The starting design is a 63-residue helical minibinder that rests its first and third helices against the bacterial regulatory protein RecX. Every structure and binding effect described here is inferred by computation, and none has been observed.

Target sequence: MSASYPRKPRPPLDAARLNELAIAYVGRFATSRSKLISYLKRKLHERGWDGDGEPPLDALADRLVELGYIDDRAYALSKARSLTGRGYGGRRIRQALSLAGIAEEEAGEARELVEAEAVESALRFARRRSIGPFASVRPDPRRREREMAAMIRAGHGYGVARAIIDLNPGENPDFEALAKLR

Starting binder sequence: MSSSSSREELERFMRYIMKLLEKKLGKNPKLGKKVKKKFREALNDEAVVDPFLELAFDIEEAD

Predicted complex (target, then binder):
């Protein structure tokens, strides 16, 4: 019978094993300092700790930052670029950076990108959803409300969303005019 | 200048959002009072519109 056999207990983590997990993790995933520490804490909870003193999570993460394997500023910028490219607005991107534990001082370039790309991101969302200039016909009031809610849910501001929704099918957007509304 | 039509449209949309939240706010009267206060502030101050909508959709997305 090949029923589930008892698995051999894995030994508790020590500093060497923790370092191996950290190196493997940063080699597989673009990550933030906070996300690495969360991962290692989860592994410590699963396996236990058999090293000297407290697990050296901060020292290990700091070393990986110093070596260039972790760069929260670059992570935040890359994440912001990815999400704006998918048509997400500022609220959604700020939520994503907050969940990744990005400190305020590490998020400045990402915030600047998000603001600079706000109009293009909203237009990308509108194109994907056939809204405003990308629609076949002007929406009736109920569809208009749903389109507005969808744009706000994606993280775009009311002023920009309304202006895009009010563009006629086939109309070329005026980026400078829209940028003043963001 | 926001015309009466533009103002009416904004109010209609914000009331639509309040309707979407009706059940969740009914289950949490304290939260409901907070959201209604923010809604009234947004009706009287255009700078509060985006903060109100952010609060509303954070609630709508939460379980």
């Amino acid at each position: 019978m090949s029923a589930s056999y008892p698995r051999k207990p894995r030994p508790p983590l020590d500093a060497a094993r923790l370092n191996e997990l950290a190196i493997a993790y940063v080699g597989r995933f673009a990550t933030s300092r906070s996300k690495l520490i969360s991962y290692l804490k989860r592994k410590l909870h699963e396996r236990g700790w058999d090293g000297d003193g407290e697990p050296p999570l901060d020292a290990l993460a700091d070393r990986l930052v110093e070596l260039g394997y972790i760069d929260d500023r670059a992570y935040a910028l890359s994440k912001a670029r990815s999400l704006t490219g998918r048509g997400y607005g500022g609220r959604r991107i700020r939520q994503a950076l907050s969940l990744a534990g990005i400190a305020e001082e590490e998020a400045g370039e990402a915030r600047e990108l998000v603001e600079a790309e706000a109009v293009e991101s909203a237009l990308r969302f509108a194109r994907r959803r056939s809204i405003g200039p990308f629609a076949s016909v002007r929406p009736d009031p109920r569809r208009r409300e749903r389109e507005m809610a969808a744009m706000i849910r994606a993280g775009h501001g009311y002023g920009v969303a309304r202006a895009i929704i009010d563009l006629n099918p086939g109309e070329n957007p005026d980026f400078e005019a829209l940028a003043k509304l963001r | 200048m926001s015309s009466s039509s533009s103002r009416e449209e904004l109010e209609r949309f914000m009331r639509y959002i309040m309707k979407l939240l009706e059940k969740k706010l009914g289950k949490n009267p304290k939260l409901g009072k907070k959201v209604k206060k923010k809604f009234r502030e947004a009706l009287n101050d255009e700078a509060v519109v985006d903060p109100f909508l952010e609060l509303a959709f954070d609630i709508e997305e939460a379980d």

The binder's L10, F13, V49, L53 and F57 cover a largely hydrophobic patch formed by the target's M148, A149, I152 and Y158. Around it, acidic binder side chains meet a rim of target arginines. All target residues named here are numbered above 90, and all binder residues below 64. Each step applies its swaps to the template, the best design so far.

Step 1 combines S6→E and E61→D. In the template, S6 hydrogen bonds to the target's R162, and E61 forms salt bridges with R91 and R92. Predicted binding is weaker. The variant has no reliable placement on the target, so its contacts cannot explain the drop.

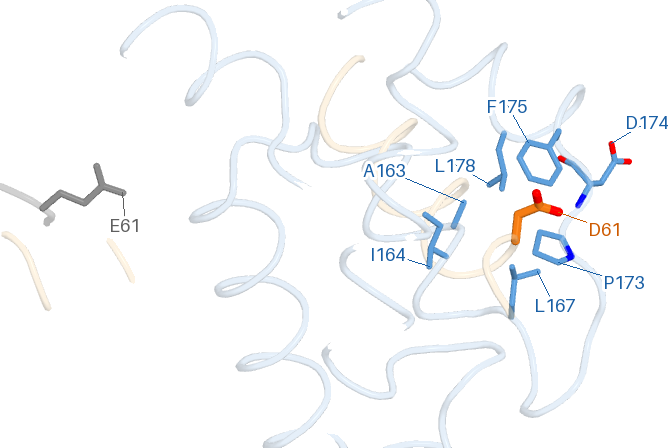
E61→D near the target's A163, I164, L167 and F175, with the old side chain gray, the new one orange and target residues blue. Here and below, any dashes link polar atoms that lie close in one sampled model; the discussion ignores those that don't recur across predictions.

Step 2 makes R12→Y and F13→L. R12 has no lasting target contact, while F13 lies against M148, A149, I152 and Y158. Computed binding goes down, and the binder's position becomes uncertain. Leucine may fill the patch less completely than an aromatic ring, though the tyrosine could also contribute.

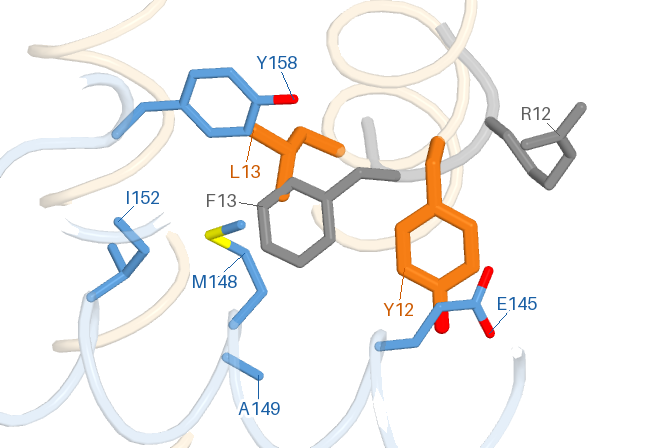
F13→L and R12→Y, with the target's E145, M148, A149, I152 and Y158.

Step 3 pairs E9→D with F13→I. E9 bridges to R144 and R162 and sits near the like-charged D166, and F13 covers the hydrophobic patch. The pair is expected to hurt, with no dependable pose emerging. Aspartate keeps the charge, so the smaller, branched isoleucine is the likelier cause.

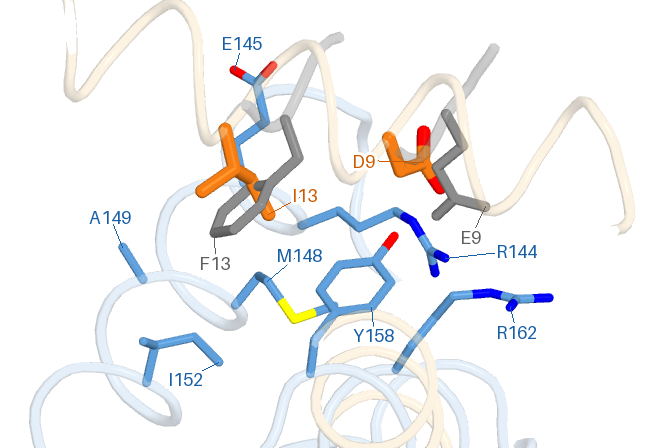
F13→I and E9→D, with the target's R144, M148, I152, Y158 and R162.

In step 4, F13→L comes with F57→Y. Both phenylalanines touch A149 and I152, and F57 also reaches R153. The modelled interface deteriorates and has no clear geometry. The loss of the ring at 13 may again matter, and a hydroxyl at 57 might be awkward to bury.

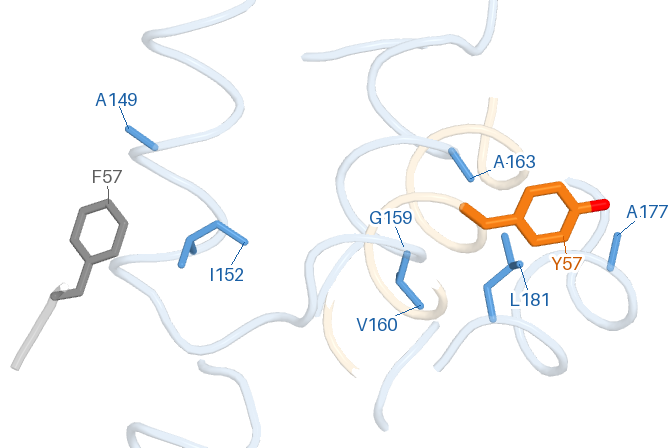
F57→Y, with the target's A149, I152, V160 and A163.

Step 5 tries F57→W and E60→R. Both old residues meet the target's R153, F57 by packing and E60 through a salt bridge. The change is predicted to be damaging, leaving the binding mode unresolved. Arginine would face a like charge, and tryptophan may be too bulky.

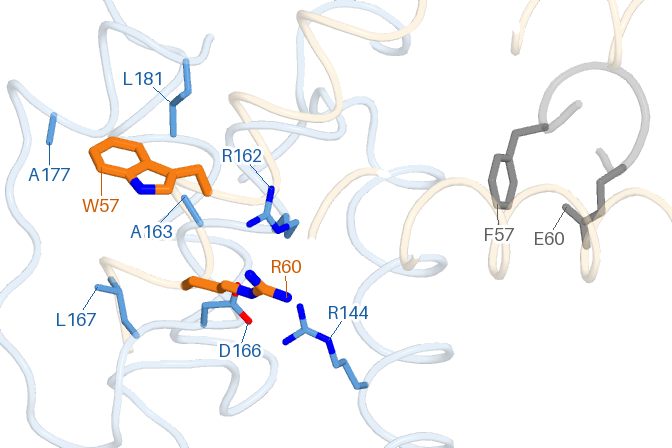
F57→W and E60→R, with the target's R144, R162, D166 and L167.

Step 6 introduces E54→A and E61→D. E54 leans on R91 and pairs with R94, while E61 pairs with R91 and R92. Predicted binding is much stronger, and this variant becomes the template. A54 still touches R91, and D61 changes partners, packing against R153 and forming a salt bridge with it.

Giving up salt bridges can evidently be affordable, perhaps because shorter side chains let the third helix settle more comfortably. E61→D was also part of step 1, so its effect may depend on the accompanying swap.

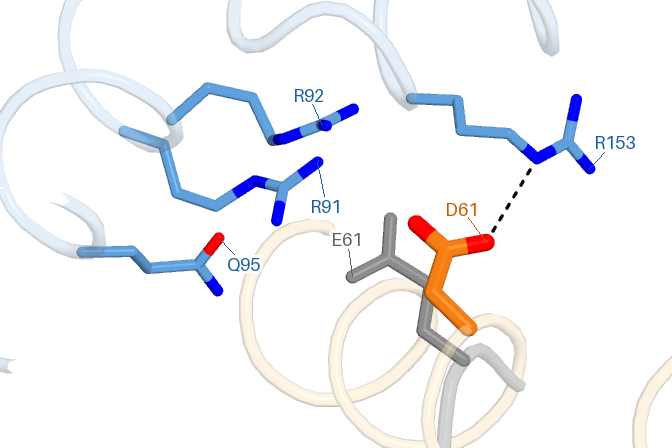
E61→D, with the target's R91, R92, Q95 and R153.

Step 7 makes Y16→A and L53→A. Y16 rests on the target's E145, and L53 on I152 and Y158. Computed binding falls sharply, and no trustworthy pose remains. Two methyl groups probably leave gaps where larger side chains covered the target.

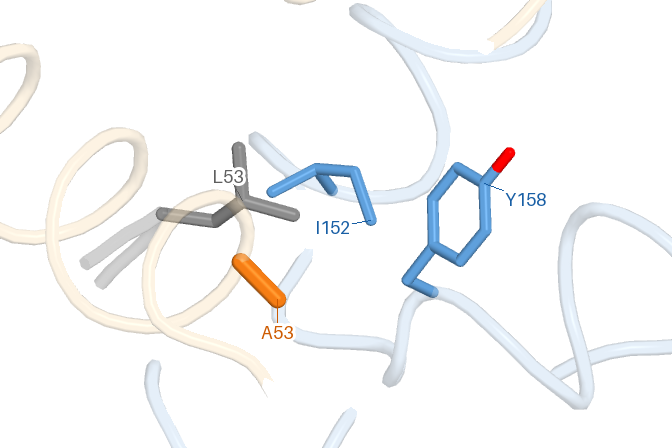
L53→A, with the target's I152 and Y158.

Step 8 combines E9→H and I17→V. In this template E9 pairs with R144 and lies near D166, whereas I17 has no regular target contact. The modelled interface deteriorates badly, with the binder's placement in doubt. Histidine lacks the negative charge that suits R144, and valine might loosen the binder's own packing.

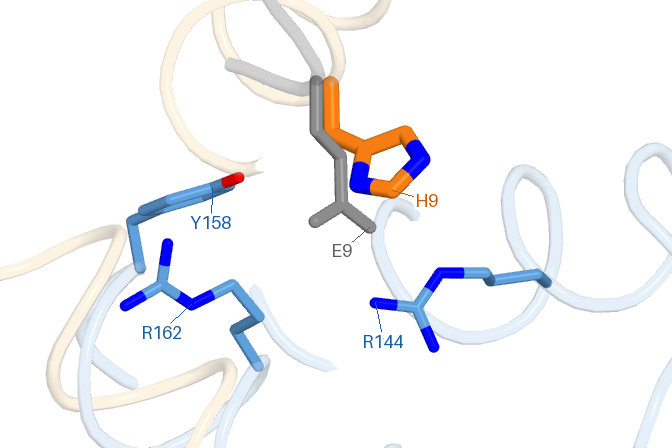
E9→H, with the target's R144, Y158 and R162.

In step 9, L10→V and D50→L both concern the target's Y158, which L10 packs against and whose backbone D50 hydrogen bonds to. The swaps are expected to hurt greatly, and the complex is no longer well defined. A leucine side chain cannot make that hydrogen bond, and valine has less reach.

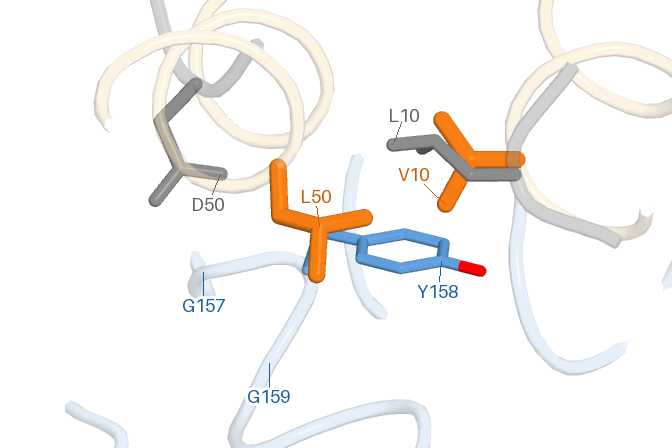
D50→L and L10→V, with the target's G157, Y158 and G159.

Step 10 pairs F13→N with A54→E, replacing the ring on the hydrophobic patch and the alanine against R91. Predicted binding is far weaker, without a credible pose. A small polar amide is probably a poor match for the patch, and restoring the glutamate may also undo part of step 6.

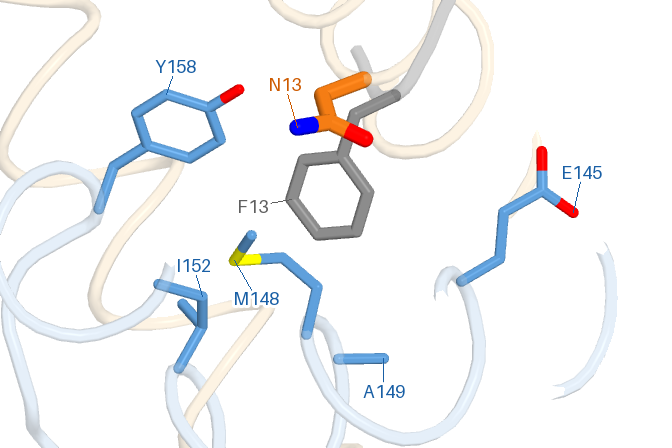
F13→N, with the target's E145, M148, A149, I152 and Y158.

Step 11 tries L10→F and D50→I, again changing the side chain against Y158 and the one bonded to its backbone. The result is predicted to be very damaging, and the binder's location is uncertain. Steps 9 and 11 both remove the polar group at 50, a plausible shared cause, though both also alter L10.

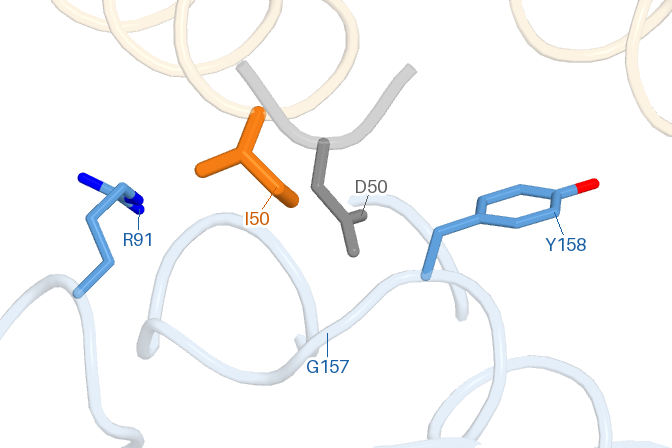
D50→I, with the target's R91, G157 and Y158.

Step 12 makes E9→D and L53→F. E9 pairs with R144, and L53 lies on I152 and Y158. The modelled interface improves, and both swaps pass into the template. D9 bridges to R144 and R162 and packs against R162, though it remains near D166. F53 keeps the leucine's partners, and D50 now also touches G157.

The larger ring may cover the patch better while the shorter acid fits between the arginines. That D9 is accepted here strengthens the suspicion that F13→I drove the result in step 3.

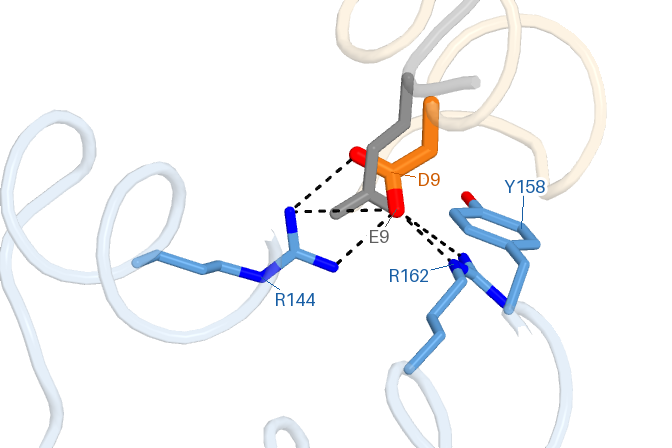
E9→D, with the target's R144, Y158 and R162.

Step 13 combines S4→Q and D58→N. S4 makes no consistent target contact, while D58 forms a salt bridge with R91 and a hydrogen bond with Q95. Computed binding drops steeply, and the pose is unreliable. Asparagine keeps the shape of aspartate without its charge, which suggests that the pairing with R91 matters.

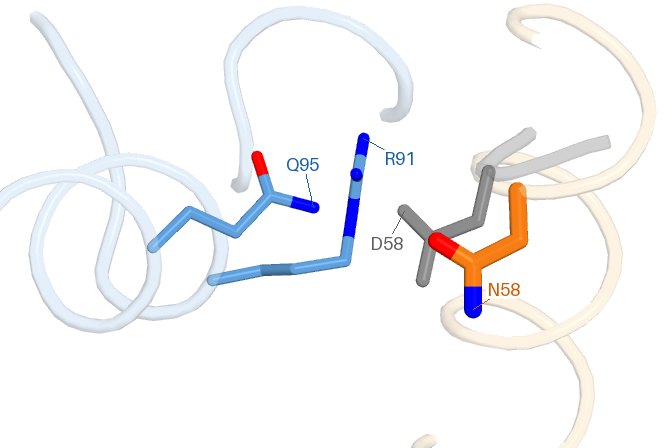
D58→N, with the target's R91 and Q95.

Step 14 introduces M1→G and D9→H. M1 is in the binder's opening loop with no stable target contact, and D9 engages R144 and R162. Predicted binding is much weaker, with no convincing placement. Histidine at 9 has now accompanied large losses with two different partners, pointing to a need for an acid there.

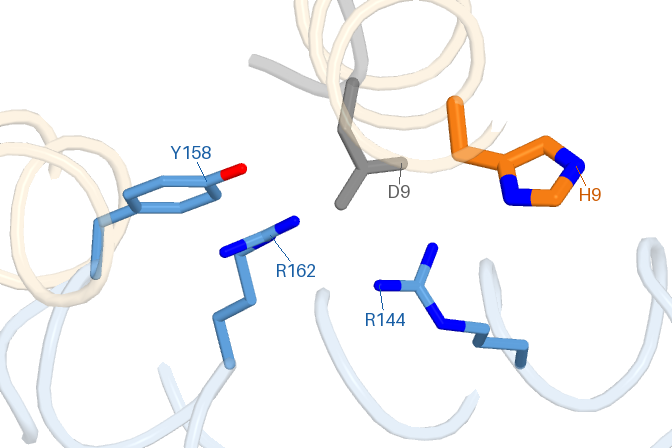
D9→H, with the target's R144, Y158 and R162.

In step 15, S6→E comes with V49→I. S6 hydrogen bonds to R162, and V49 touches Y158. The pair is predicted to be advantageous and is carried forward as the template. E6 packs along R162 and forms a salt bridge with it, I49 stays on Y158, and F13 gains a contact with E145.

A charged partner for the arginine and slightly more hydrophobic bulk could both help. S6→E fared differently in step 1, so any benefit seems to depend on the surrounding sequence.

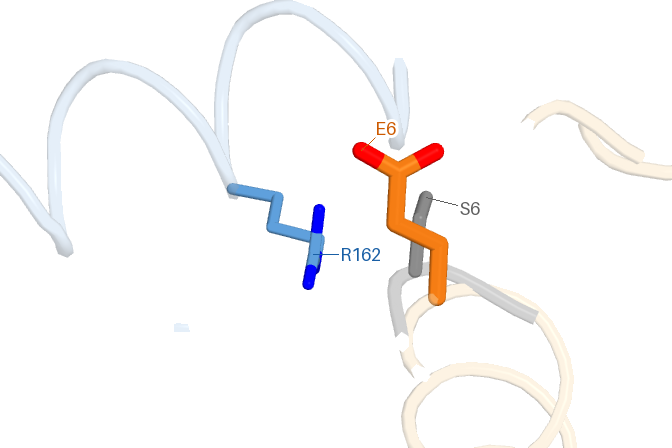
S6→E, with the target's R162.

Step 16 tries S2→F and S4→P, at two binder serines with no persistent target contact. Computed binding goes down a long way, and the pose becomes uncertain. The contacts offer no explanation, although proline might disturb the start of the first helix.

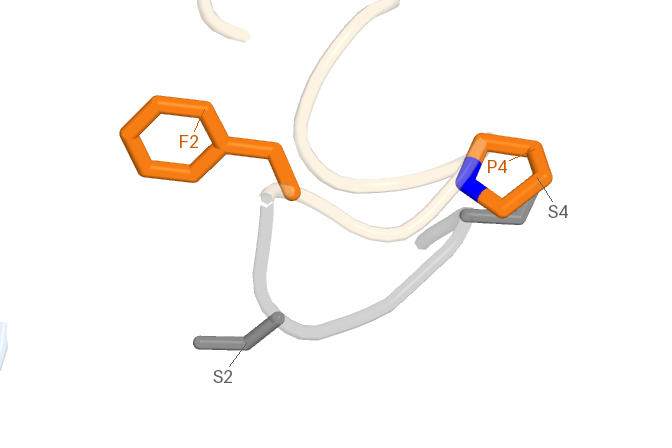
S2→F and S4→P, with no target residue close enough to be drawn.

Step 17 makes D50→N and F53→L. D50 touches G157 and bonds to the backbone of Y158, while F53 lies on I152 and Y158. The modelled interface deteriorates greatly. N50 keeps the hydrogen bond but loses G157, L53 keeps both partners, and D9 no longer packs against R162.

The packing that appeared in step 12 thus disappears as leucine returns, hinting that the ring at 53 helps seat the whole binder. The lost charge at 50 may matter too, and these modest contact changes do not fully explain so large a drop.

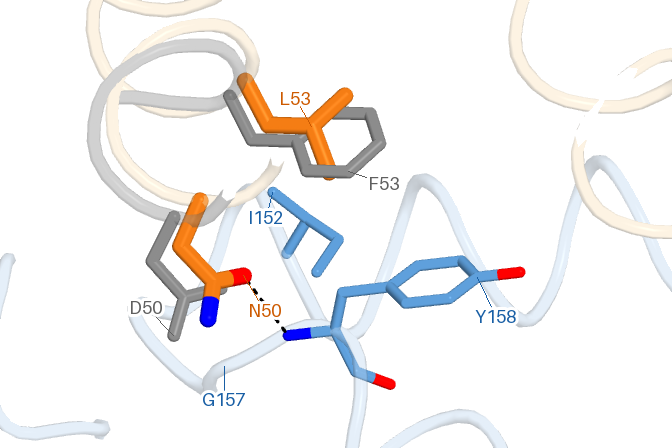
D50→N and F53→L, with the target's I152, G157 and Y158.

The best design overall is the template from step 15, carrying S6→E, E9→D, V49→I, L53→F, E54→A and E61→D. Its modelled interface is confident, and its predicted binding is much stronger than the starting design's.

Final binder sequence: MSSSSEREDLERFMRYIMKLLEKKLGKNPKLGKKVKKKFREALNDEAVIDPFFALAFDIEDAD

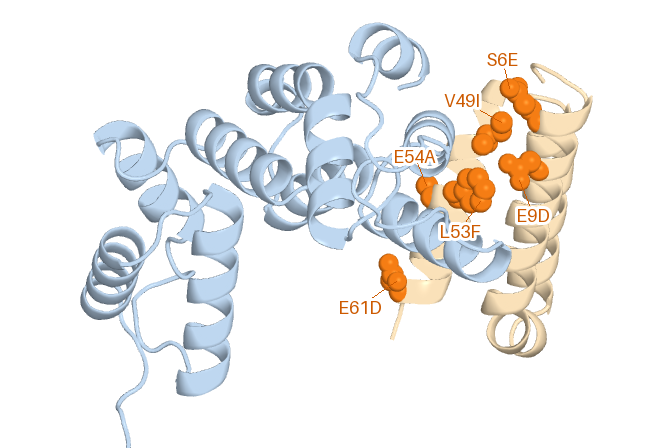
The whole final complex, with the target pale blue, the binder pale orange and the side chains that differ from the start as orange spheres.

For this face of RecX, the predictions favor a hydrophobic center ringed by acids, although the paired swaps leave each position's share uncertain. The center is phenylalanine at binder positions 13, 53 and 57 over the target's M148, A149, I152 and Y158, supported by L10 and I49 on Y158 and Y16 on E145. At the rim, the binder's E6 and D9 serve R162 and R144, D58 serves R91 and Q95, and E60 and D61 serve R153. An aspartate at 50 holds the backbone of Y158, and a small alanine suits position 54 beside R91.

The predictions disfavor designs that shrink the side chains at 13 or 53, enlarge F57, remove the negative charge at 9, 50 or 58, or reverse it at 60. Even positions without target contacts call for care, since the design with phenylalanine and proline near the binder's N-terminus is expected to bind far more weakly.